# Side-chain changes in a minibinder against an Aquificaceae glutaredoxin domain

The target is a glutaredoxin domain-containing protein from Aquificaceae, possibly a single domain of the full protein. The site is a helical stretch and its neighboring loops, and the binder is a 72-residue miniprotein.

Target sequence: MKFLLVTQEVCPRCDRAKKLLREVQREVPFEWEEVDMYEMLDTFTYLGIATTPVLLLEDEDEDYTEEHILFMGELPRKWRLKEIIESYIEKYAEPEREAV

Starting binder sequence: PPRYERKLSKEDFEKLREFIISLLSANGLGKLAEIVIEKIEGKTIGEIADILKEKISDKQILIDIFMFINRL

Co-folded model of the target and the binder:
Amino acid sequence: MKFLLVTQEVCPRCDRAKKLLREVQREVPFEWEEVDMYEMLDTFTYLGIATTPVLLLEDEDEDYTEEHILFMGELPRKWRLKEIIESYIEKYAEPEREAV
Amino acid sequence: PPRYERKLSKEDFEKLREFIISLLSANGLGKLAEIVIEKIEGKTIGEIADILKEKISDKQILIDIFMFINRL
């Protein structure tokens, strides 16, 4: 599983969100990728999203619903963002694989 | 109805028209604004989105208009 941070080019909240995700990533194993809002215009219009950043759970079929939205706007403090991410990992992650 | 199939109210369309004219004119695209507005009048949000993507090539201008629509 992977998360998407949807951003704009001039977006201080997006810059803070990237820093915060990198900090949480040191404590919780997850993958994330930054995506420019331009690549998500249809999704934003379909869901009526009018802000950045947006933290999404990636959908392989690009069939996004409100359930894919972890957070919109200024991300919460580190401890709360960690809780949200851990909750999504627990609910949607594939079983962990051990090295053989 | 699903948001994509809705039409804007008269009031909301007038707000969008004024925004598009202002934004495109500030970028030297006043003639394009006239064409776009004529084509989107009376359309659903989904149709407006498709027309905007077809007619406007500047990424930031397109983003700004989409964000405005999504706040209506």
């Amino acid at each position: 599983m992977k998360f998407l941070l949807v951003t704009q080019e001039v977006c201080p909240r997006c810059d803070r969100a990237k820093k915060l995700l990198r900090e949480v990533q040191r404590e919780v194993p997850f993958e994330w990728e930054e995506v420019d809002m331009y690549e998500m215009l249809d999704t934003f219009t379909y869901l009526g999203i009018a802000t950045t950043p947006v933290l999404l759970l990636e959908d392989e079929d690009e069939d996004y619903t409100e359930e894919h939205i972890l957070f919109m706007g200024e991300l919460p403090r580190k401890w709360r963002l960690k809780e949200i991410i851990e909750s999504y990992i627990e609910k949607y992650a594939e079983p962990e694989r051990e090295a053989v | 109805p699903p948001r994509y199939e809705r039409k804007l109210s008269k009031e909301d369309f007038e707000k969008l028209r004024e925004f598009i004219i202002s934004l495109l004119s500030a970028n030297g695209l006043g003639k394009l604004a006239e064409i776009v507005i004529e084509k989107i009048e009376g359309k659903t949000i989904g149709e407006i989105a498709d027309i905007l993507k077809e007619k406007i090539s500047d990424k930031q201008i397109l983003i700004d208009i989409f964000m405005f629509i999504n706040r209506l």

The target's helical surface presents Met37, Tyr38, Leu41, Asp42, Phe44, Thr45 and Tyr46. Around it lie Asp36 on a strand, Gln8 and Glu9 on one loop, and Gly48 to Thr51 on another. The binder meets this site mainly with helix 4, joined by helix 3 and an N-terminal loop.

All structures are computed, and each gain or loss in binding reflects a model's assessment of the predicted interface, not a measurement. Each mutant is made from and compared with the parent sequence, the best design up to that point. Changes always refer to binder positions.

## The surface around target Tyr38 and Thr45

K59V + F66L is computed to be unfavorable. Binder Val59 still rests against target Tyr38, as the lysine does. Binder Phe66 spans target Leu41 and Thr45, whereas the smaller leucine reaches only Leu41. Farther away, binder Arg3 loses its contacts with target Thr45 and Gly48, and binder Tyr4 its hydrogen bond to target Asp42. The N-terminal loop seems to loosen, although neither change can be singled out as the cause.

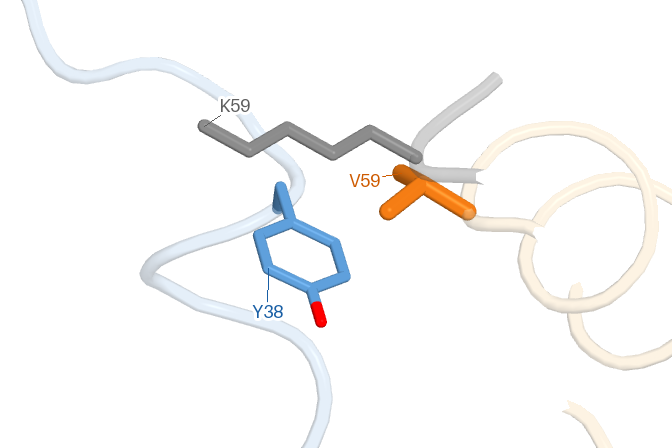
K59V beside target Tyr38, with the old side chain in gray, the new one in orange and target residues in blue. The close-ups each come from a single predicted structure, whose polar contacts are dashed; the text counts only contacts that most of the models share.

I45T is also computed to be unfavorable. This helix 3 position only grazes target Thr45 with either side chain, but binder Arg3 loses its hydrogen bond to that residue's backbone and binder Phe66 loses contact with it. A smaller, more polar side chain may give these neighbors less support.

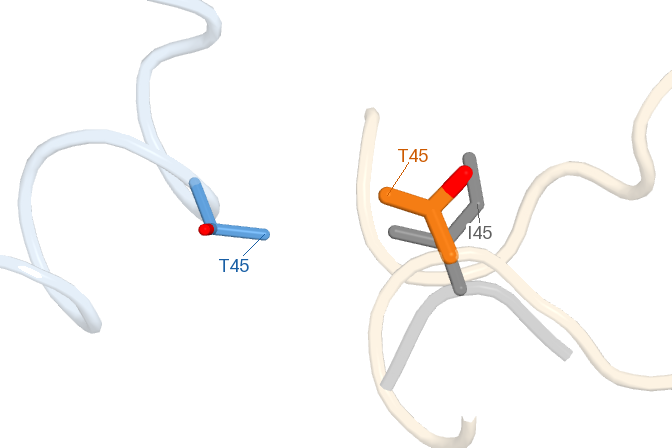
I45T in the binder, shown with target Thr45.

For R3Y + R71G, the computed effect is unfavorable. Each binder arginine donates a hydrogen bond to the target backbone, Arg3 at Thr45 and Arg71 at Ala50, and both bonds disappear. Tyr3 still lies against target Thr45 and Gly48, while Gly71 hardly reaches target Ala50. Binder Tyr4 also lets go of target Asp42 and Thr45, and binder Phe66 of Thr45, so the losses extend beyond the changed positions.

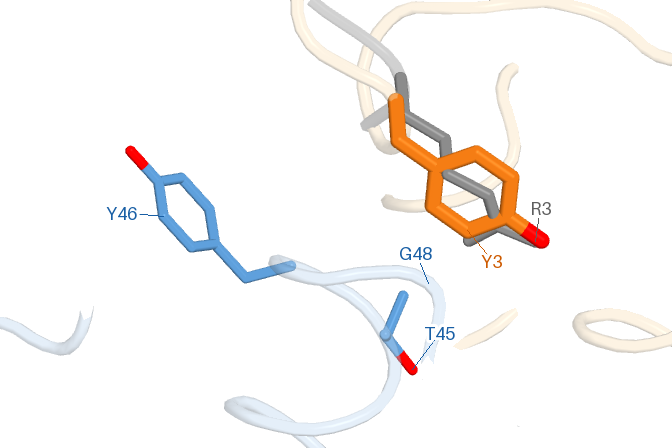
R3Y with target Thr45, Tyr46 and Gly48.

## Helix 4 and the N-terminal loop

Q60F + I63L is computed to be strongly unfavorable, and the model cannot place the binder reliably. In the parent sequence, binder Gln60 hydrogen bonds to target Gln8, and binder Ile63 nestles among target Gln8, Met37 and Tyr38. A phenylalanine side chain cannot make that bond, and leucine branches differently from isoleucine. Either could matter.

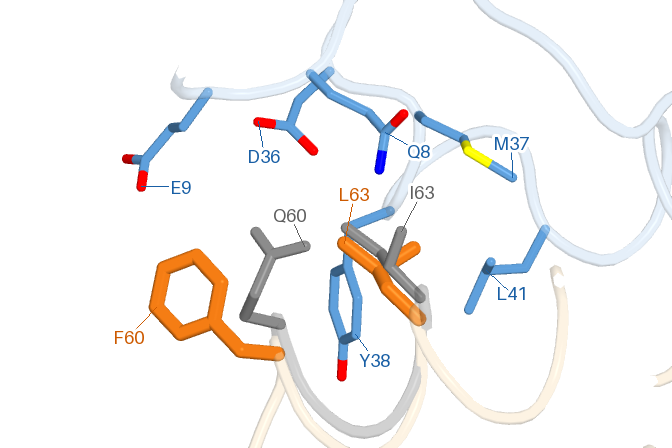
I63L and Q60F near target Gln8, Met37 and Tyr38.

R3H + I63R likewise comes out as strongly unfavorable in the computation, with no dependable binding geometry. Histidine is shorter than the arginine that reaches the backbone of target Thr45. At binder position 63, a long charged chain replaces a compact hydrophobic one against target Met37 and Tyr38, where burying a charge would probably be costly.

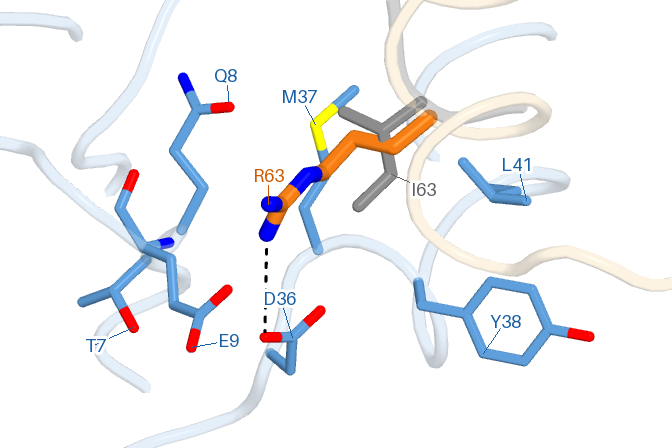
I63R among target Gln8, Met37 and Tyr38.

The computed outcome of R3E + N70P is strongly unfavorable, and the binder's position becomes uncertain. Binder Asn70 normally hydrogen bonds to the backbone of target Phe44 and Ile49 while fitting against Gly48, Ile49 and Ala50. Proline lacks the side-chain amide and tends to distort helices. Glutamate at binder position 3 reverses the charge and cannot donate arginine's hydrogen bond.

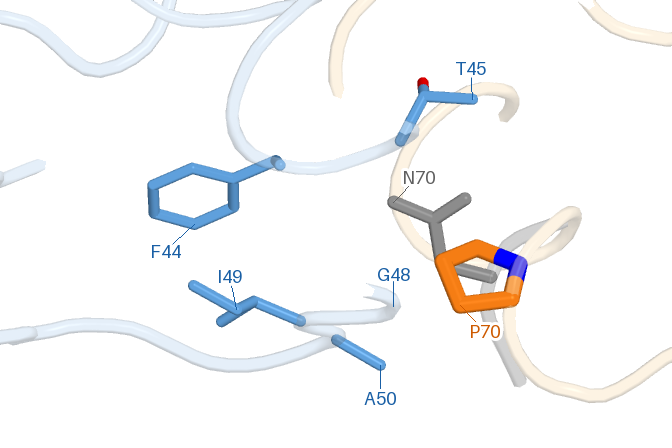
N70P with target Phe44, Gly48, Ile49 and Ala50.

Y4T is computed to be strongly favorable, and this mutant becomes the parent sequence. Binder Thr4 keeps the tyrosine's contacts with target Thr45 and Tyr46 but gives up its hydrogen bond to target Asp42. Binder Phe66 also stops touching target Thr45. These losses do not explain the gain, though they suggest that both interactions are dispensable. A smaller side chain may simply let the loop settle more easily.

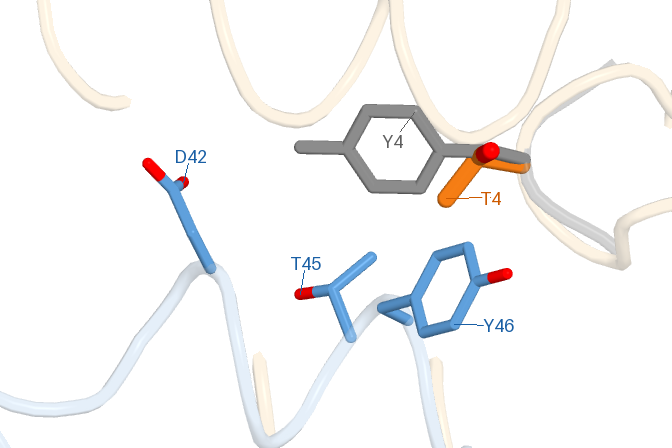
Y4T with target Asp42, Thr45 and Tyr46.

Made on this new parent sequence, T4M is computed to be unfavorable. Methionine touches the same target residues as threonine, Thr45 and Tyr46, so the contacts offer no explanation. The longer chain may add flexibility without finding a new partner.

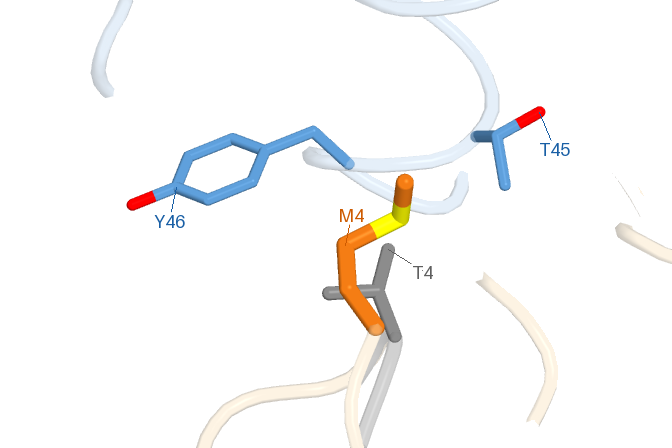
T4M beside target Thr45 and Tyr46.

## Helices 3 and 4 along the target helix

K53Y + Q60L is computed to be strongly unfavorable, yielding no trustworthy model of the complex. The changes remove binder Lys53, which forms a salt bridge with target Asp42, and binder Gln60, which hydrogen bonds to target Gln8. Tyrosine cannot supply the charge, nor leucine the amide, so the result is consistent with a need for polar partners around the hydrophobic patch.

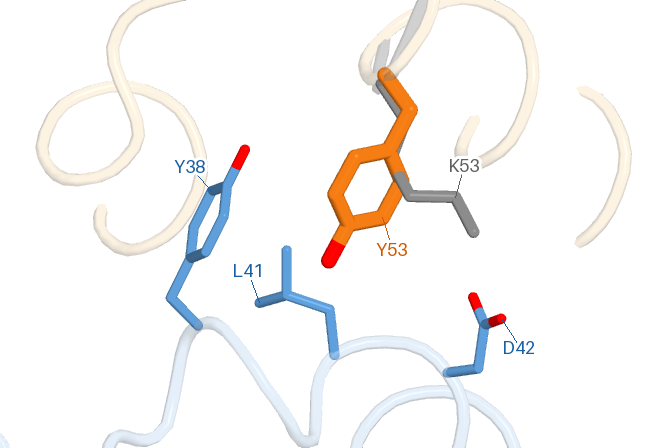
K53Y with target Tyr38, Leu41 and Asp42, the mutant being overlaid on the earlier design's pose.

With L62V + F66W, the computed effect is again strongly unfavorable and the docking is unresolved. Binder Leu62 and Phe66 both lean on target Leu41. Valine shortens one side of this contact and suits a helix less well, while tryptophan enlarges the other. Hydrophobic character alone is apparently not enough here.

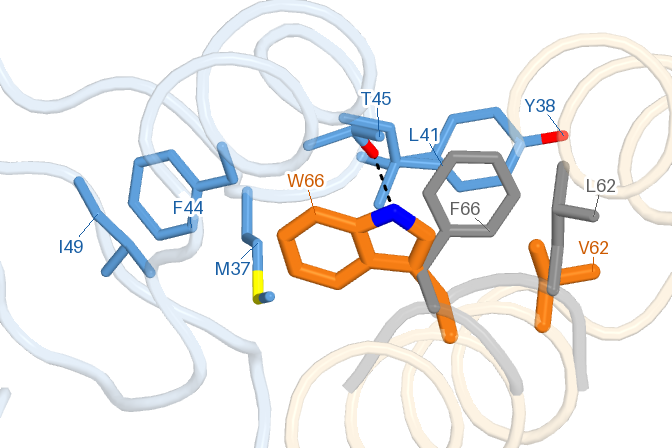
F66W and L62V around target Leu41, with Met37, Phe44 and Thr45.

I63Y + N70Y is computed to be strongly unfavorable, again without a credible bound arrangement. Large rings replace binder Ile63, at target Met37 and Tyr38, and binder Asn70, which sits close to the target backbone. Crowding is plausible at either position, and tyrosine is unlikely to reproduce the asparagine's hydrogen bonds to target Phe44 and Ile49.

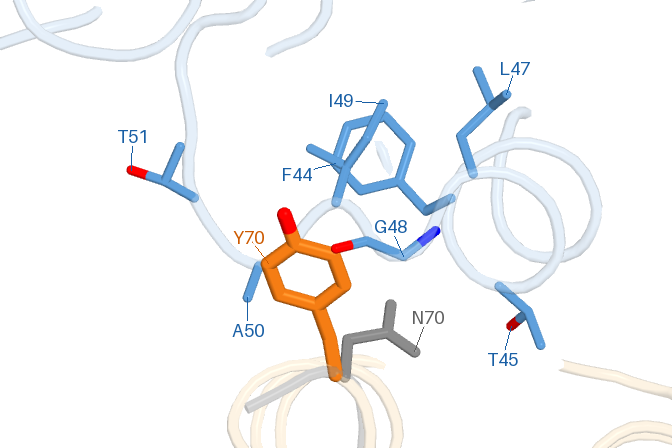
N70Y near target Phe44, Gly48, Ile49 and Ala50, with the mutant superimposed on the earlier design's pose.

The pair I45Y + K59V is computed to be strongly unfavorable. Binder Tyr45 remains as marginal to target Thr45 as the isoleucine. In the current parent sequence, binder Lys59 forms a salt bridge with target Asp36 as well as lying against Tyr38, and valine keeps only the latter contact. Binder Gln60 also loses its hydrogen bond to target Gln8. The weakened polar edge is a likely contributor, though an effect of the tyrosine is not excluded.

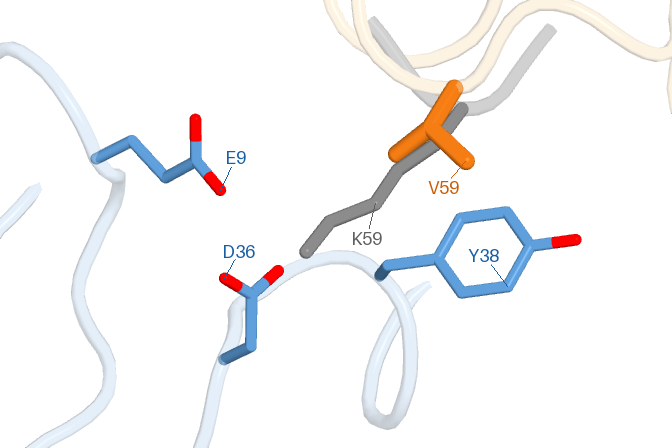
K59V with target Glu9, Asp36 and Tyr38.

R3Q + K59Y also proves strongly unfavorable in the computation, which finds no convincing placement for the binder. Both changes remove a positive charge. Binder Tyr59 cannot form the salt bridge to target Asp36, and binder Gln3, though able to donate hydrogen bonds, may be too short to reach the backbone of target Thr45.

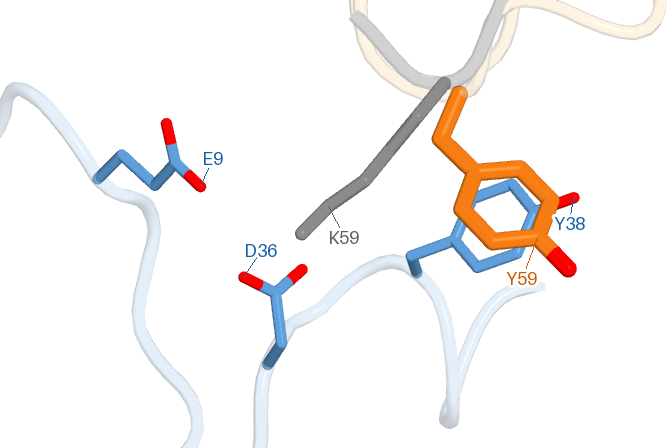
K59Y near target Glu9, Asp36 and Tyr38, with the mutant placed in the earlier design's pose.

## The target's Gly48–Thr51 loop and adjoining helix

T4M + I69L is computed to be favorable, and both changes are carried forward. Binder Met4 keeps the contacts with target Thr45 and Tyr46, and position 69 has no persistent target contact before or after. Its neighbor Asn70 trades contact with target Gly48 for contact and a hydrogen bond with target Thr45. Because T4M alone is unfavorable on the same parent sequence, the gain appears to depend on I69L. Leucine may stabilize or slightly reposition helix 4.

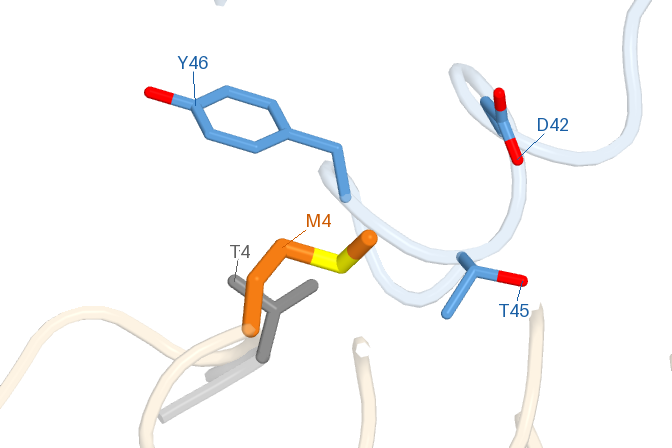
T4M with target Asp42, Thr45 and Tyr46.

M67L + R71Q is computed to be favorable as well, and gives the next parent sequence. Binder Leu67 retains the methionine's contacts with target Met37, Ala50 and Thr51 and adds Phe44, suggesting that a branched chain fills this hydrophobic recess better. Binder Gln71 rests on target Ala50, as the arginine does. Binder Asn70 returns from target Thr45 to Gly48. The added Phe44 contact is an attractive explanation, but neither change is tested alone.

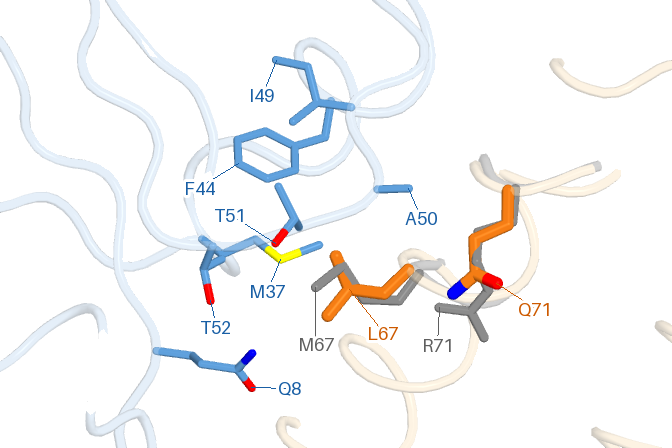
M67L and R71Q with target Met37, Phe44, Ala50 and Thr51.

L62I is computed to be roughly neutral and is not retained. Binder Ile62 touches target Tyr38 in addition to Leu41, and binder Ile63 regains contact with target Gln8, while binder Gln71 moves off target Ala50. The position seems to tolerate a different hydrophobic shape of the same size.

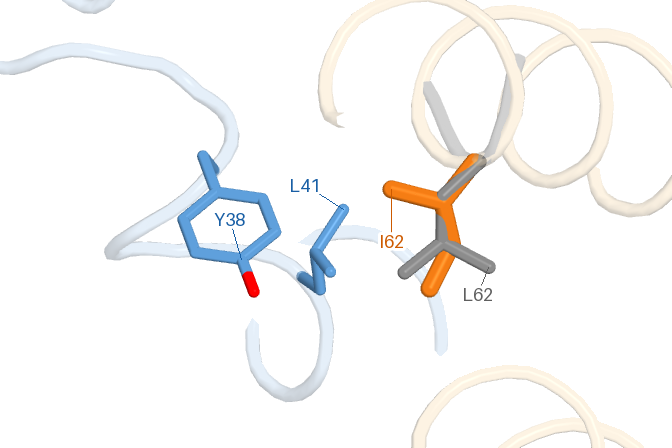
L62I beside target Tyr38 and Leu41.

For R3E + N70L, the computed result is strongly unfavorable. Binder Leu70 fits against target Phe44, Thr45, Ile49 and Ala50 but cannot make the asparagine's hydrogen bonds to the backbone. Binder Glu3 loses the bond to target Thr45 and only skims the surface, and binder Leu67 loses target Phe44. New interactions, including a hydrogen bond from binder Gln71 to the backbone of target Ala50, evidently do not compensate.

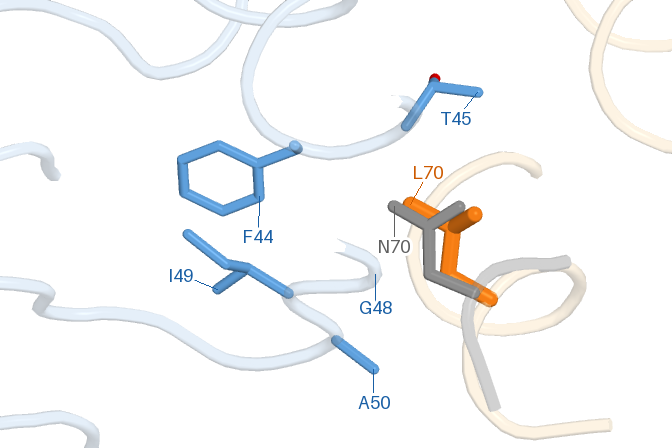
N70L with target Phe44, Thr45, Gly48, Ile49 and Ala50.

I63M + L67M is computed to be unfavorable. Binder Met63 still meets target Met37 and Tyr38, but restoring methionine at position 67 forfeits the contact with target Phe44. Binder Gln60 loses its bond to target Gln8, binder Lys53 leaves target Leu41, and binder Asn70 shifts from target Gly48 toward Thr45. Flexible methionines may hold this face less precisely than the branched residues do.

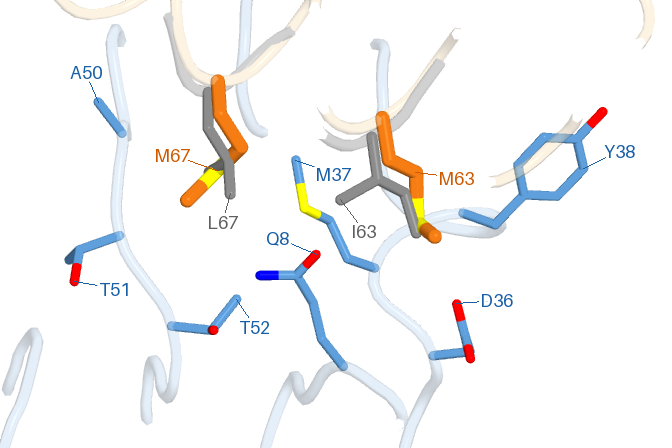
L67M and I63M with target Met37, Tyr38, Ala50 and Thr51.

R3F on its own is computed to be unfavorable. Binder Phe3 touches target Thr45 but loses the arginine's backbone hydrogen bond and its contact with target Gly48, which supports a specific role for arginine. Binder Asn70 again leaves target Gly48 and bonds to Thr45. That bond appears in both favorable and unfavorable mutants, so it is a poor guide to the outcome.

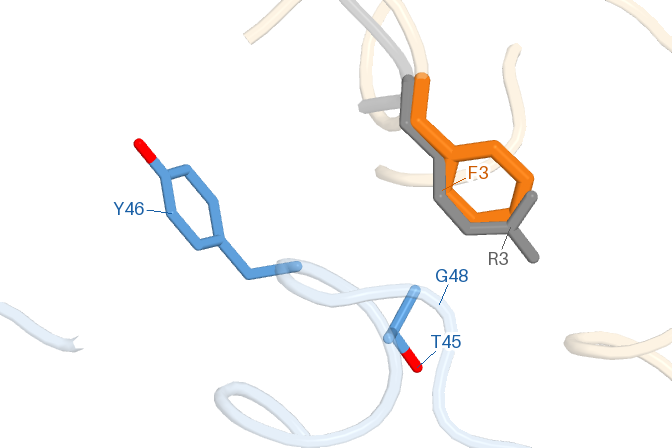
R3F with target Thr45, Tyr46 and Gly48.

## The interface as a whole

The best design overall carries Y4M + M67L + I69L + R71Q. Its interface is predicted with confidence, and together the changes are computed to be strongly favorable relative to the starting binder.

Final binder sequence: PPRMERKLSKEDFEKLREFIISLLSANGLGKLAEIVIEKIEGKTIGEIADILKEKISDKQILIDIFLFLNQL

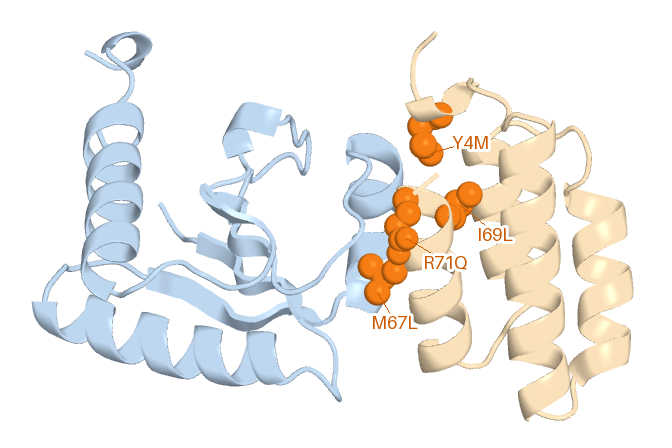
The whole final complex, with the target in pale blue, the binder in pale orange and side chains that differ from the start as orange spheres.

The predictions favor a closely fitted hydrophobic face on binder helix 4: leucine or isoleucine at 62 and phenylalanine at 66 against target Leu41, isoleucine at 63 against target Met37 and Tyr38, and leucine at 67 reaching target Phe44. Leucine is also preferred at 69, away from direct contact, and glutamine is accepted at 71.

Around this face, they favor polar side chains with specific partners. Binder Lys53 and Lys59 pair with target Asp42 and Asp36, and binder Gln60 with target Gln8. Binder Arg3 bonds to the target backbone at Thr45, and binder Asn70 at Phe44 and Ile49. Most of these positions are changed only in pairs, so their individual weights remain uncertain. At binder position 4, threonine is computed to outperform both tyrosine and methionine, although the final design has methionine and threonine is untested alongside Leu69. Binder Asp50 remains near the like-charged target Asp42, with unknown effect.

The predictions argue against exchanging the polar partners for hydrophobic residues, reversing the charge at binder position 3, placing a charge at 63 or proline at 70, and introducing larger rings at 63, 66 or 70. They favor side chains that match the shape and hydrogen bonding of the site over those that merely add bulk or contacts.